User: Here is a site with a split character. One side is a helix face lined with acids and asparagines, which calls for charge and hydrogen bonds. Beside it, a strand and loop expose oily side chains, which call for greasy contact. One small binding surface has to satisfy both. The target is a hydrogenase maturation protease from the Parcubacteria group, and the binder is a nanobody.
Target sequence: MKIFIFGNPDIEEDSLPVKLMPQLKKQVPNFDFVHLDPNEEWGEIPEHFVMIDTVQGIDGVMVFNDLEKIEQTPLVSLHDFDVVANLKWLKKLGTIKKITIIGVPTGGMDVNDIAESINNILINLRM
Starting nanobody: QVQLQESGGGLVQPGGSLRLSCAASGTISTYGTMGWYRQAPGKERELVASITVRGSTTYAESVEGRFTISRDNVKNTLYLQMNSLKPEDTAMYYCRDLASNSWGQGTQVTVSS

Computed backbone of the complex, before any changes:
């Protein structure tokens, strides 16, 4: 199962999902973690798009099962507008049928707590 | 899908103690951040305490030193030990799993003046 990672390692508030990739690959080796750049071609995209990205306005790791849930949640937003635009377009085309967003907070939480929460979420998704 | 069920509420005199429990079911993994919230009549729901998967805790100022949040990851159960209860602690208490944004149905705590 592919898990798409978004973020820029050179921007501190947007780097955590990318910095976590080595740890996630070790802890949950049955998943294929792929770092995507929203400004490049995304290659083959599965019908169930599972992603990890930084989300502003959350106090801990949260799961959103639709882009509309994030957009309708007060004071909560994805860090990268281009990701939102690309996903909306792919969903309109029918390439993506389901989106699962694992939101990571911008700061204020121990990275080991974040990683363990992501691992627990991914285990439940595989079922 | 996480399902949450609170218990342990009731009527208690000021200065008394209660222990709330929240049983999680419907998944093998409710190991994200969990919290207790409360809502008094006519007020907004407010955070009382939270605990991360590895045990880091946060408390509202109004309950710090009196309430203790804990979790048992083997039983998938969240607890709130409430000591030195005051009439202002009277509220419906809710358990929340942050990762799934799931809420229990609540348990009433009433502290008689």
């Amino acid at each position: 199962m592919k898990i798409f990672i978004f973020g820029n390692p050179d921007i501190e508030e947007d780097s955590l999902p990318v910095k976590l990739m080595p740890q996630l690959k070790k802890q949950v080796p049955n998943f294929d973690f792929v770092h995507l750049d929203p400004n490049e071609e995304w290659g083959e995209i599965p019908e169930h798009f599972v992603m990890i990205d930084t989300v502003q306005g959350i106090d801990g790791v949260m799961v959103f099962n639709d882009l509309e849930k994030i957009e309708q949640t007060p004071l909560v937003s994805l860090h990268d507008f281009d990701v939102v635009a690309n996903l909306k377009w792919l969903k309109k085309l029918g390439t993506i049928k389901k989106i699962t967003i694992i939101g990571v907070p911008t700061g204020g939480m121990d990275v080991n707590d974040i990683a363990e929460s992501i691992n627990n979420i991914l285990i439940n998704l595989r079922m | 899908q996480v399902q949450l069920q609170e218990s342990g509420g009731g009527l208690v005199q000021p200065g008394g103690s209660l222990r709330l429990s929240c049983a999680a079911s419907g998944t093998i993994s409710t190991y994200g951040t969990m919290g207790w919230y409360r809502q008094a009549p006519g007020k907004e729901r407010e955070l009382v305490a939270s605990i991360t998967v590895r045990g880091s805790t946060t408390y509202a100022e109004s309950v710090e030193g009196r309430f203790t949040i804990s979790r048992d990851n083997v039983k998938n159960t969240l607890y709130l030990q409430m000591n030195s209860l005051k009439p202002e602690d009277t509220a419906m208490y809710y358990c929340r799993d942050l990762a799934s944004n799931s809420w229990g149905q609540g348990t009433q705590v009433t502290v008689s003046s």
What does the starting interface look like, and how far can we trust it?

Model: All the structures and all the verdicts here come from computation, not from experiments, so whether any of these nanobodies really binds is unknown. Residues are numbered straight along each chain as shown, not by an antibody scheme.

In the starting model, the binder's first two loops face the helix. Y31 in CDR1 rests on the target's N120. In CDR2, T52 hydrogen-bonds to D113, V53 lies against D113 and E116, and R54 contacts N112 and D113 and forms a salt bridge with E116. CDR3 covers the oily side: L98 sits on G60 and M62, A99 pairs backbone to backbone with V63, and N101 touches M62.

User: Take Y31 in CDR1, which lies against the target's N120. The first candidate is Y31F, which keeps the ring and removes the hydroxyl. What happens?

Model: Y31F is a much poorer predicted binder, so the starting design remains the running best. The model finds no placement it trusts, which leaves no new contacts to interpret. The hydroxyl is the only thing removed, so it probably matters, but the starting contacts show only packing here and don't say how.

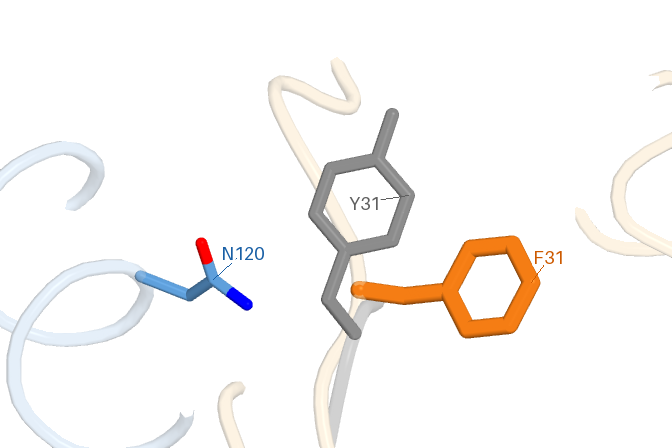
Y31F in close-up, with the old side chain gray, the new one orange and the target's N120 blue. Throughout, dashed lines are the polar contacts of just the one model drawn; only those that persist from model to model count as bonds in the text.

User: Next is R54 in CDR2. It touches the target's N112 and D113, its backbone hydrogen-bonds to D113, and its side chain forms a salt bridge with E116. The candidate is R54A.

Model: By the model, R54A is much less likely to bind, and the running best is unchanged. Again there is no reliable pose to read. A likely reason is charge: alanine has none, so it cannot pair with the acids on this helix.

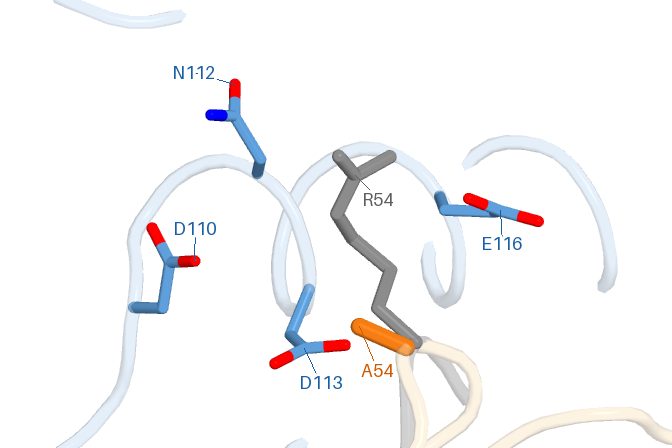
R54A laid onto the earlier design's pose, with the target's D110, N112, D113 and E116.

User: Over in CDR3, L98 covers the target's G60 and M62. What does L98E do?

Model: It is a much poorer predicted binder and is not kept. The complex has no dependable modelled arrangement. Glutamate swaps an oily side chain for a negative one, which probably suits neither M62 nor the nearby acid D59.

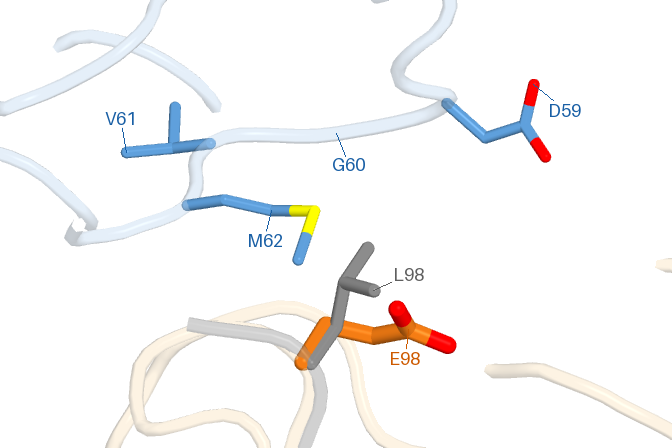
L98E laid onto the earlier design's pose, with the target's D59, G60, V61 and M62.

User: The neighbouring CDR3 residue, A99, pairs with the target's V63 through backbone alone. The candidate is A99I, a larger oily side chain in the same place.

Model: A99I is a much better predicted binder. It becomes the running best, and I99 is carried forward.

The backbone pairing with V63 stays, and I99 now also packs against V61, V63 and I121. Elsewhere, Y31 gains a backbone hydrogen bond to S117, a hydrogen bond to N124 and contact with I121, while R54 loses its salt bridge with E116. The likely reason is that isoleucine offers the target's oily residues a greasy surface that alanine is too small to provide.

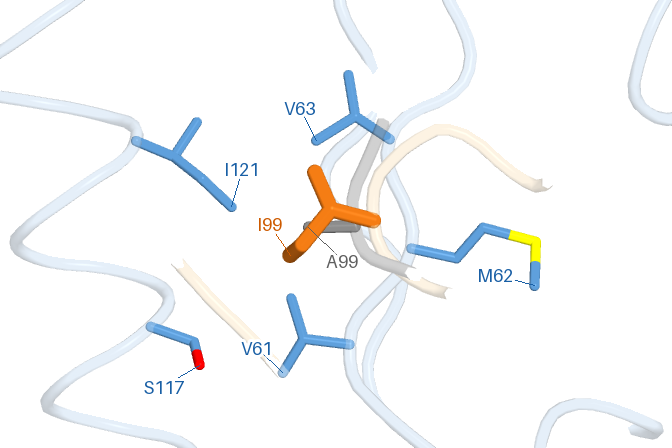
A99I in close-up, with the target's V61, M62, V63, S117 and I121.

User: Now I99 touches V61, V63 and I121. The candidate I99L has the same number of carbons, branched differently. Does the model distinguish them?

Model: Sharply. I99L is much less likely to bind, by the model, and I99 stays. No trustworthy pose comes back, so the contacts can't explain the gap. Since size and oiliness are nearly the same, side-chain shape is the probable difference.

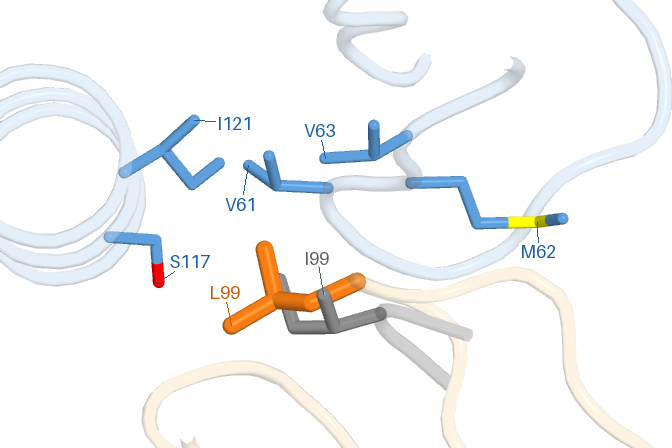
I99L in close-up, with the target's V61, M62, V63, S117 and I121.

User: Back in CDR1, G32 makes only a marginal contact with the target's S117. The candidate G32N gives it a polar side chain.

Model: The prediction is much poorer binding, and the running best holds. The model can't place this variant with confidence. Glycine has no side chain, so the added bulk may simply not be tolerated here.

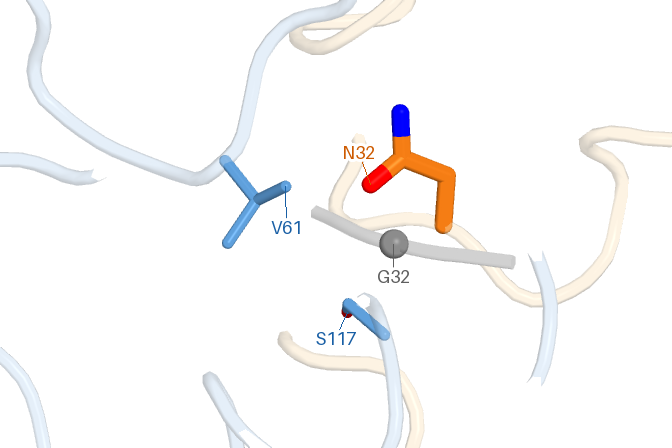
G32N laid onto the earlier design's pose, with the target's V61 and S117.

User: V53 in CDR2 lies against D113 and E116 on the target helix. Threonine is similar in size but more polar. How does V53T fare?

Model: V53T is a much poorer predicted binder and is dropped. T53 keeps only a slight contact with E116. R54 exchanges a salt bridge with D110 for one with D113, and Y31 loses its hydrogen bond to N124. Valine's oilier surface probably packs better here, even beside acids, and the new salt bridge does not make up the difference.

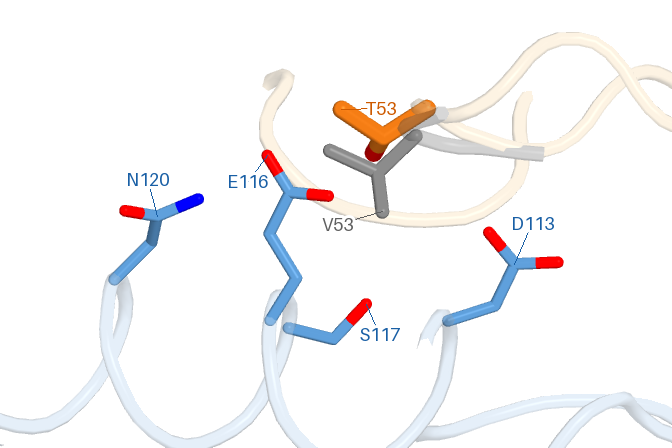
V53T in close-up, with the target's D113, E116, S117 and N120.

User: T33 in CDR1 just grazes the target's M109. The candidate T33W puts a large aromatic ring there.

Model: By the model, T33W is much less likely to bind, so T33 remains. There is no believable pose and so no new contact with M109 to report. Tryptophan is far bulkier than threonine, and size is the likeliest problem.

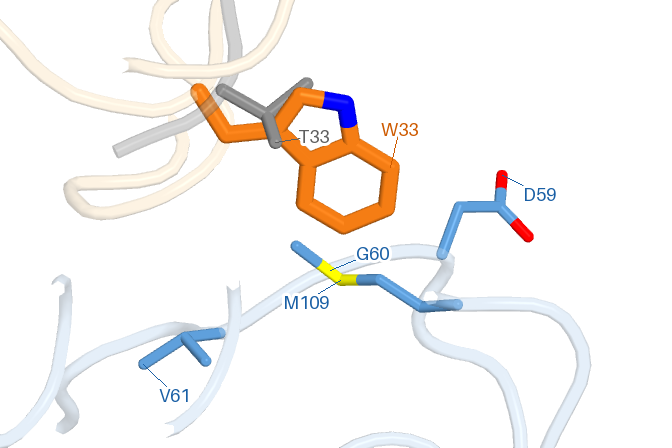
T33W laid onto the earlier design's pose, with the target's D59, G60, V61 and M109.

User: Return to G32, with its slight contact to S117. G32A adds the smallest possible side chain. What does the model make of that?

Model: G32A is a poorer predicted binder, by a clear margin though not a drastic one, and G32 is kept. A32 has no lasting contact with the target.

The rest of the interface shifts. Y37 gains a hydrogen bond to D59, and R54 gains salt bridges with D113 and E116. Against that, Y31 loses its hydrogen bonds to S117 and N124, and V53 loses its contact with D113. Even one extra carbon seems unwelcome at this position.

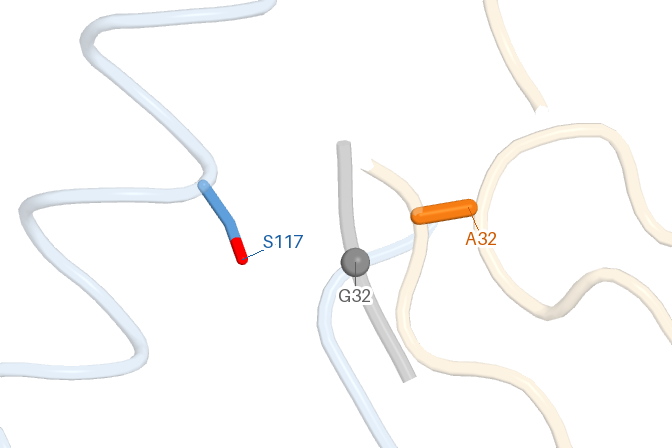
G32A in close-up, with the target's S117.

User: T58 is in CDR2 and has no lasting contact with the target. The candidate is T58E.

Model: T58E is less likely to bind, by the model, and the running best stands. E58 makes no lasting contact either, and the one listed change is that Y31 no longer touches I121. That explains little. One possible factor is the added negative charge, since the target surface is already rich in acids.

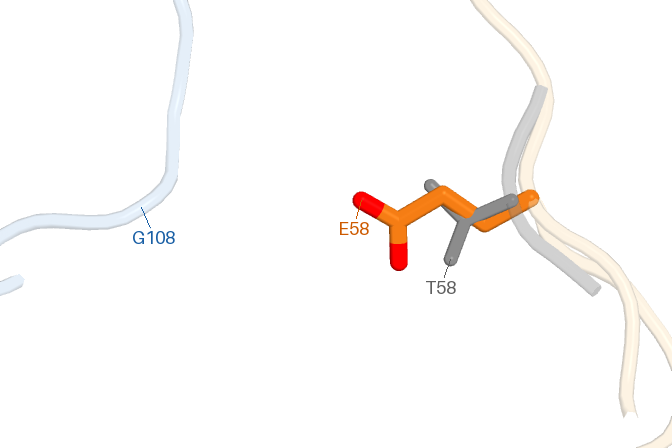
T58E in close-up, with the target's G108.

User: In the running best, L98 in CDR3 rests on the target's D59 and G60. Consider L98Y, which brings an aromatic ring with a polar end.

Model: L98Y is a better predicted binder, by a clear margin. It becomes the running best, so Y98 now joins I99.

Y98 still lies against D59, though its contact with G60 is no longer listed. Nearby, the binder's R96 gains a salt bridge with D59. That pairing of opposite charges probably helps, and the tyrosine's own ring may contribute too.

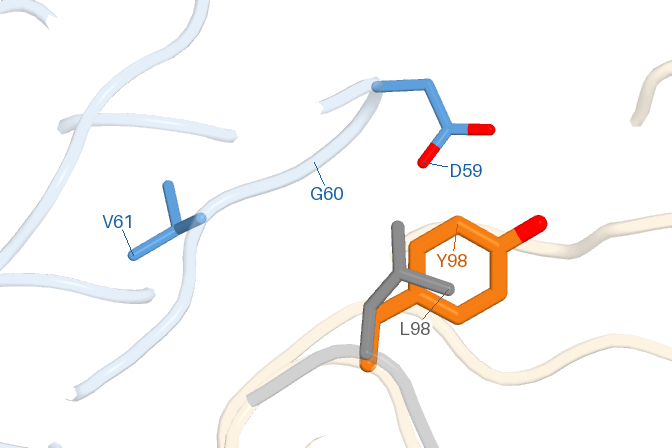
L98Y in close-up, with the target's D59, G60 and V61.

User: With Y98 in place, the surroundings of T33 have changed. It still only brushes M109. What about T33W on this new background?

Model: The candidate is again a much poorer predicted binder, and T33 stays. As before, the model offers no pose worth trusting. The same inference holds: a side chain this large probably doesn't suit the position, with either residue at 98.

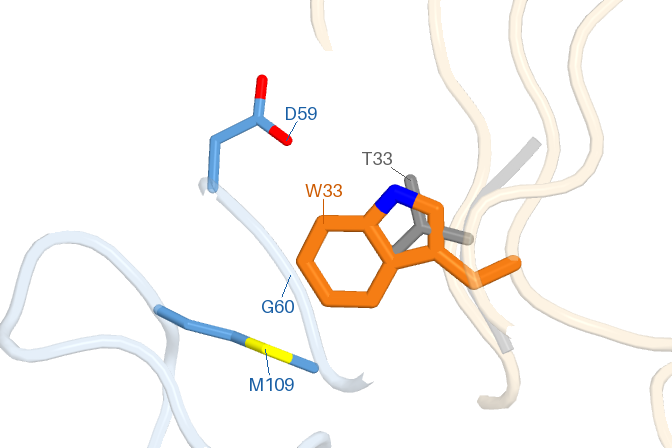
T33W on the Y98 background, with the target's D59, G60 and M109.

User: G32 sits lightly near S117. The next candidate is G32H, with a ring that can hydrogen-bond.

Model: G32H is much less likely to bind, by the model, and is not carried forward. No firm pose emerges, so any hydrogen bond would be guesswork. Side-chain bulk is again the simplest explanation.

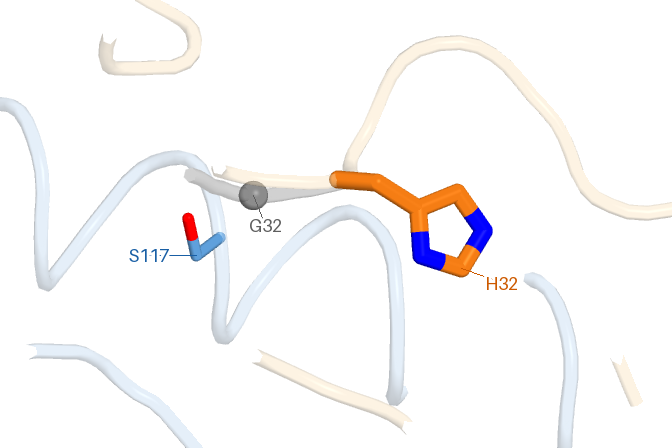
G32H laid onto the earlier design's pose, with the target's S117.

User: R96 in CDR3 forms the salt bridge with the target's D59. R96E reverses its charge. What is the verdict?

Model: Much poorer predicted binding, with R96 retained. The model loses confidence in how the partners fit together. Glutamate would set a negative charge near the negative D59, so repulsion probably replaces attraction.

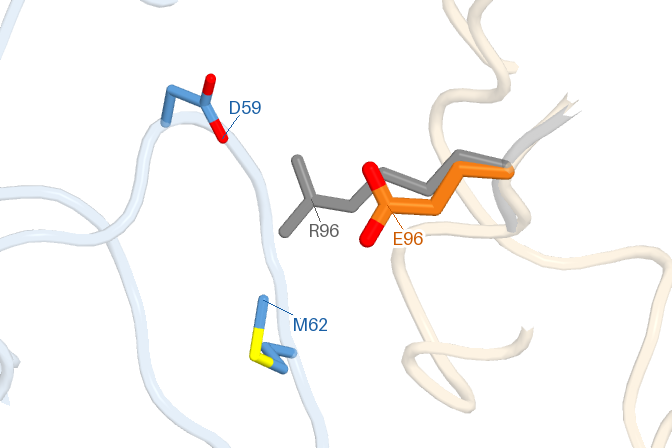
R96E laid onto the earlier design's pose, with the target's D59 and M62.

User: Y98 lies against that same D59. Y98R would place a second positive charge beside the acid. Does the model favor it?

Model: No. Y98R is a much poorer predicted binder, and Y98 stays, even though the contacts look richer. R98 still touches D59, forms a salt bridge with it and hydrogen-bonds to its backbone. These contacts don't account for the drop. Losing the aromatic ring may be part of it, but that is only an inference.

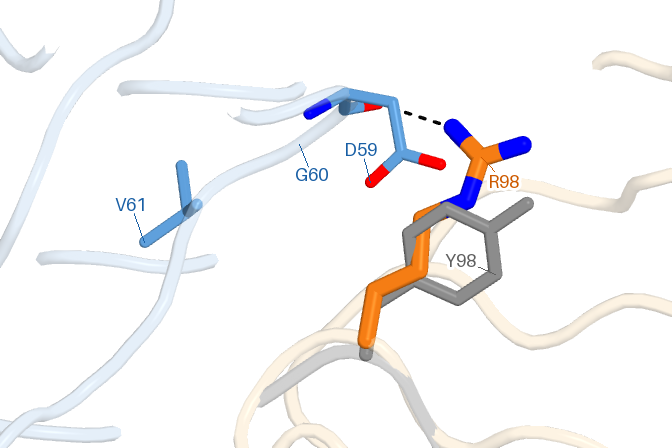
Y98R in close-up, with the target's D59, G60 and V61.

User: I99 packs against V61, V63 and I121 and pairs with V63 through its backbone. I99A trims the side chain while Y98 stays. What changes?

Model: I99A is much less likely to bind, by the model, and I99 remains. The backbone pairing with V63 survives, but the packing against V61, V63 and I121 goes. So do Y31's hydrogen bonds to S117 and N124 and its contact with I121. Alanine is probably too small to cover the oily patch, and the backbone pairing alone doesn't compensate.

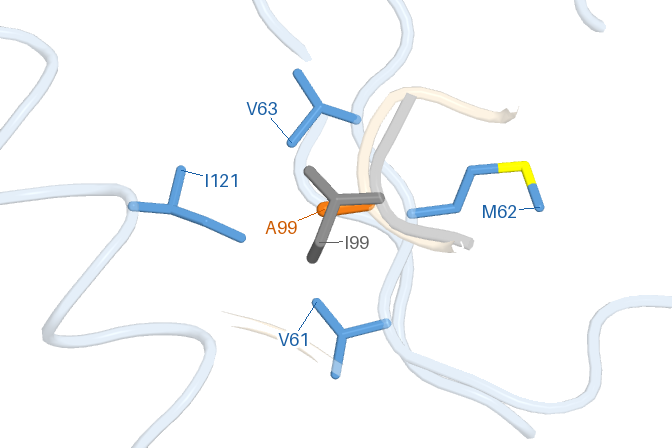
I99A in close-up, with the target's V61, M62, V63 and I121.

User: T52 in CDR2 hydrogen-bonds to the target's D113 and rests against it. The candidate is T52D.

Model: T52D is a much poorer predicted binder, and T52 is kept. The modelled complex can't be relied on for contacts. Aspartate would bring a negative charge up to the negative D113, so repulsion is the likely trouble.

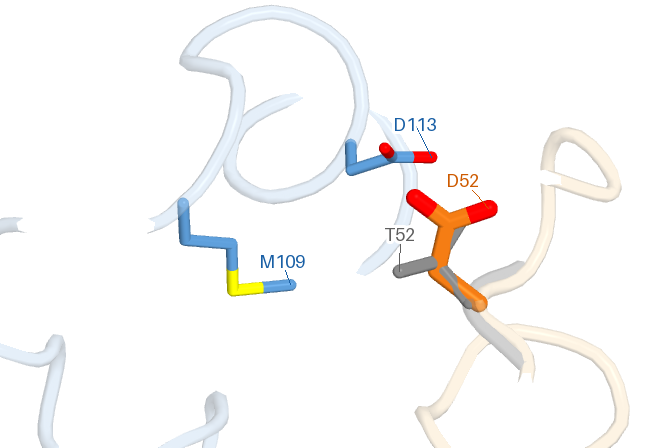
T52D laid onto the earlier design's pose, with the target's M109 and D113.

User: Y31 now touches N120, I121 and N124, hydrogen-bonds to N124, and makes a backbone hydrogen bond to S117. What does Y31N do?

Model: It is a poorer predicted binder, clearly but not drastically, so Y31 stays. N31 keeps only its contact with N120; the others disappear. Asparagine is polar but smaller and has no ring, so it probably can't cover as much of the helix.

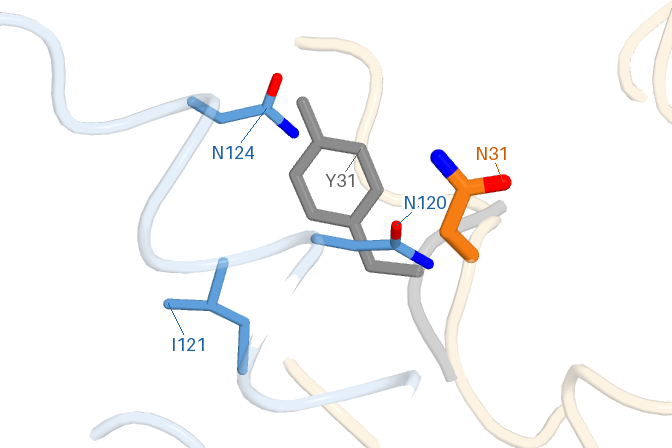
Y31N in close-up, with the target's N120, I121 and N124.

User: Which design does that leave as the overall best?

Model: The starting nanobody with A99I + L98Y, which is a much better predicted binder than the start.
Final nanobody: QVQLQESGGGLVQPGGSLRLSCAASGTISTYGTMGWYRQAPGKERELVASITVRGSTTYAESVEGRFTISRDNVKNTLYLQMNSLKPEDTAMYYCRDYISNSWGQGTQVTVSS

The model is confident in its interface. Y31, T52, V53 and R54 hold the helix, R96 and Y98 meet D59, and I99 and N101 cover the strand and its neighbours.

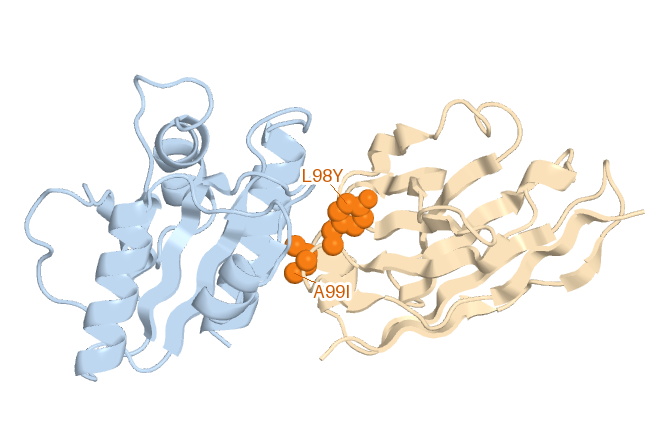
The whole final complex, with the target pale blue, the binder pale orange and the changed side chains, I99 and Y98, as orange spheres.

User: So what does this target want from a binder?

Model: The predictions favor matching each half of the site with its own chemistry.

On the oily side, position 99 wants a branched, greasy side chain. Isoleucine is favored over both alanine and leucine, so size alone is not enough. It also appears to support Y31, whose additional contacts arrive with I99 and vanish with I99A.

Around D59, the predictions favor a positive charge at 96 and tyrosine at 98. The tyrosine is preferred to leucine, while glutamate and arginine both fare badly there, though glutamate was tried only before I99 was in place. A salt bridge at 98 is therefore no guarantee of better predicted binding.

Along the helix, position 31 wants a full tyrosine: phenylalanine lacks the hydroxyl, and asparagine lacks the ring. Position 54 favors arginine over uncharged alanine, 53 favors oily valine over threonine, and 52 favors a small, neutral threonine over an acid. N101 touches M62, but no substitution tests it.

What to avoid is fairly consistent. Each added acid, at 52, 58, 96 or 98, is predicted to hurt, which fits a target surface rich in acids. Position 32 is best left as glycine, since alanine, asparagine and histidine all do worse, and tryptophan at 33 fails on both backgrounds. These are lessons about the model's preferences, and only an experiment can show whether the protein shares them.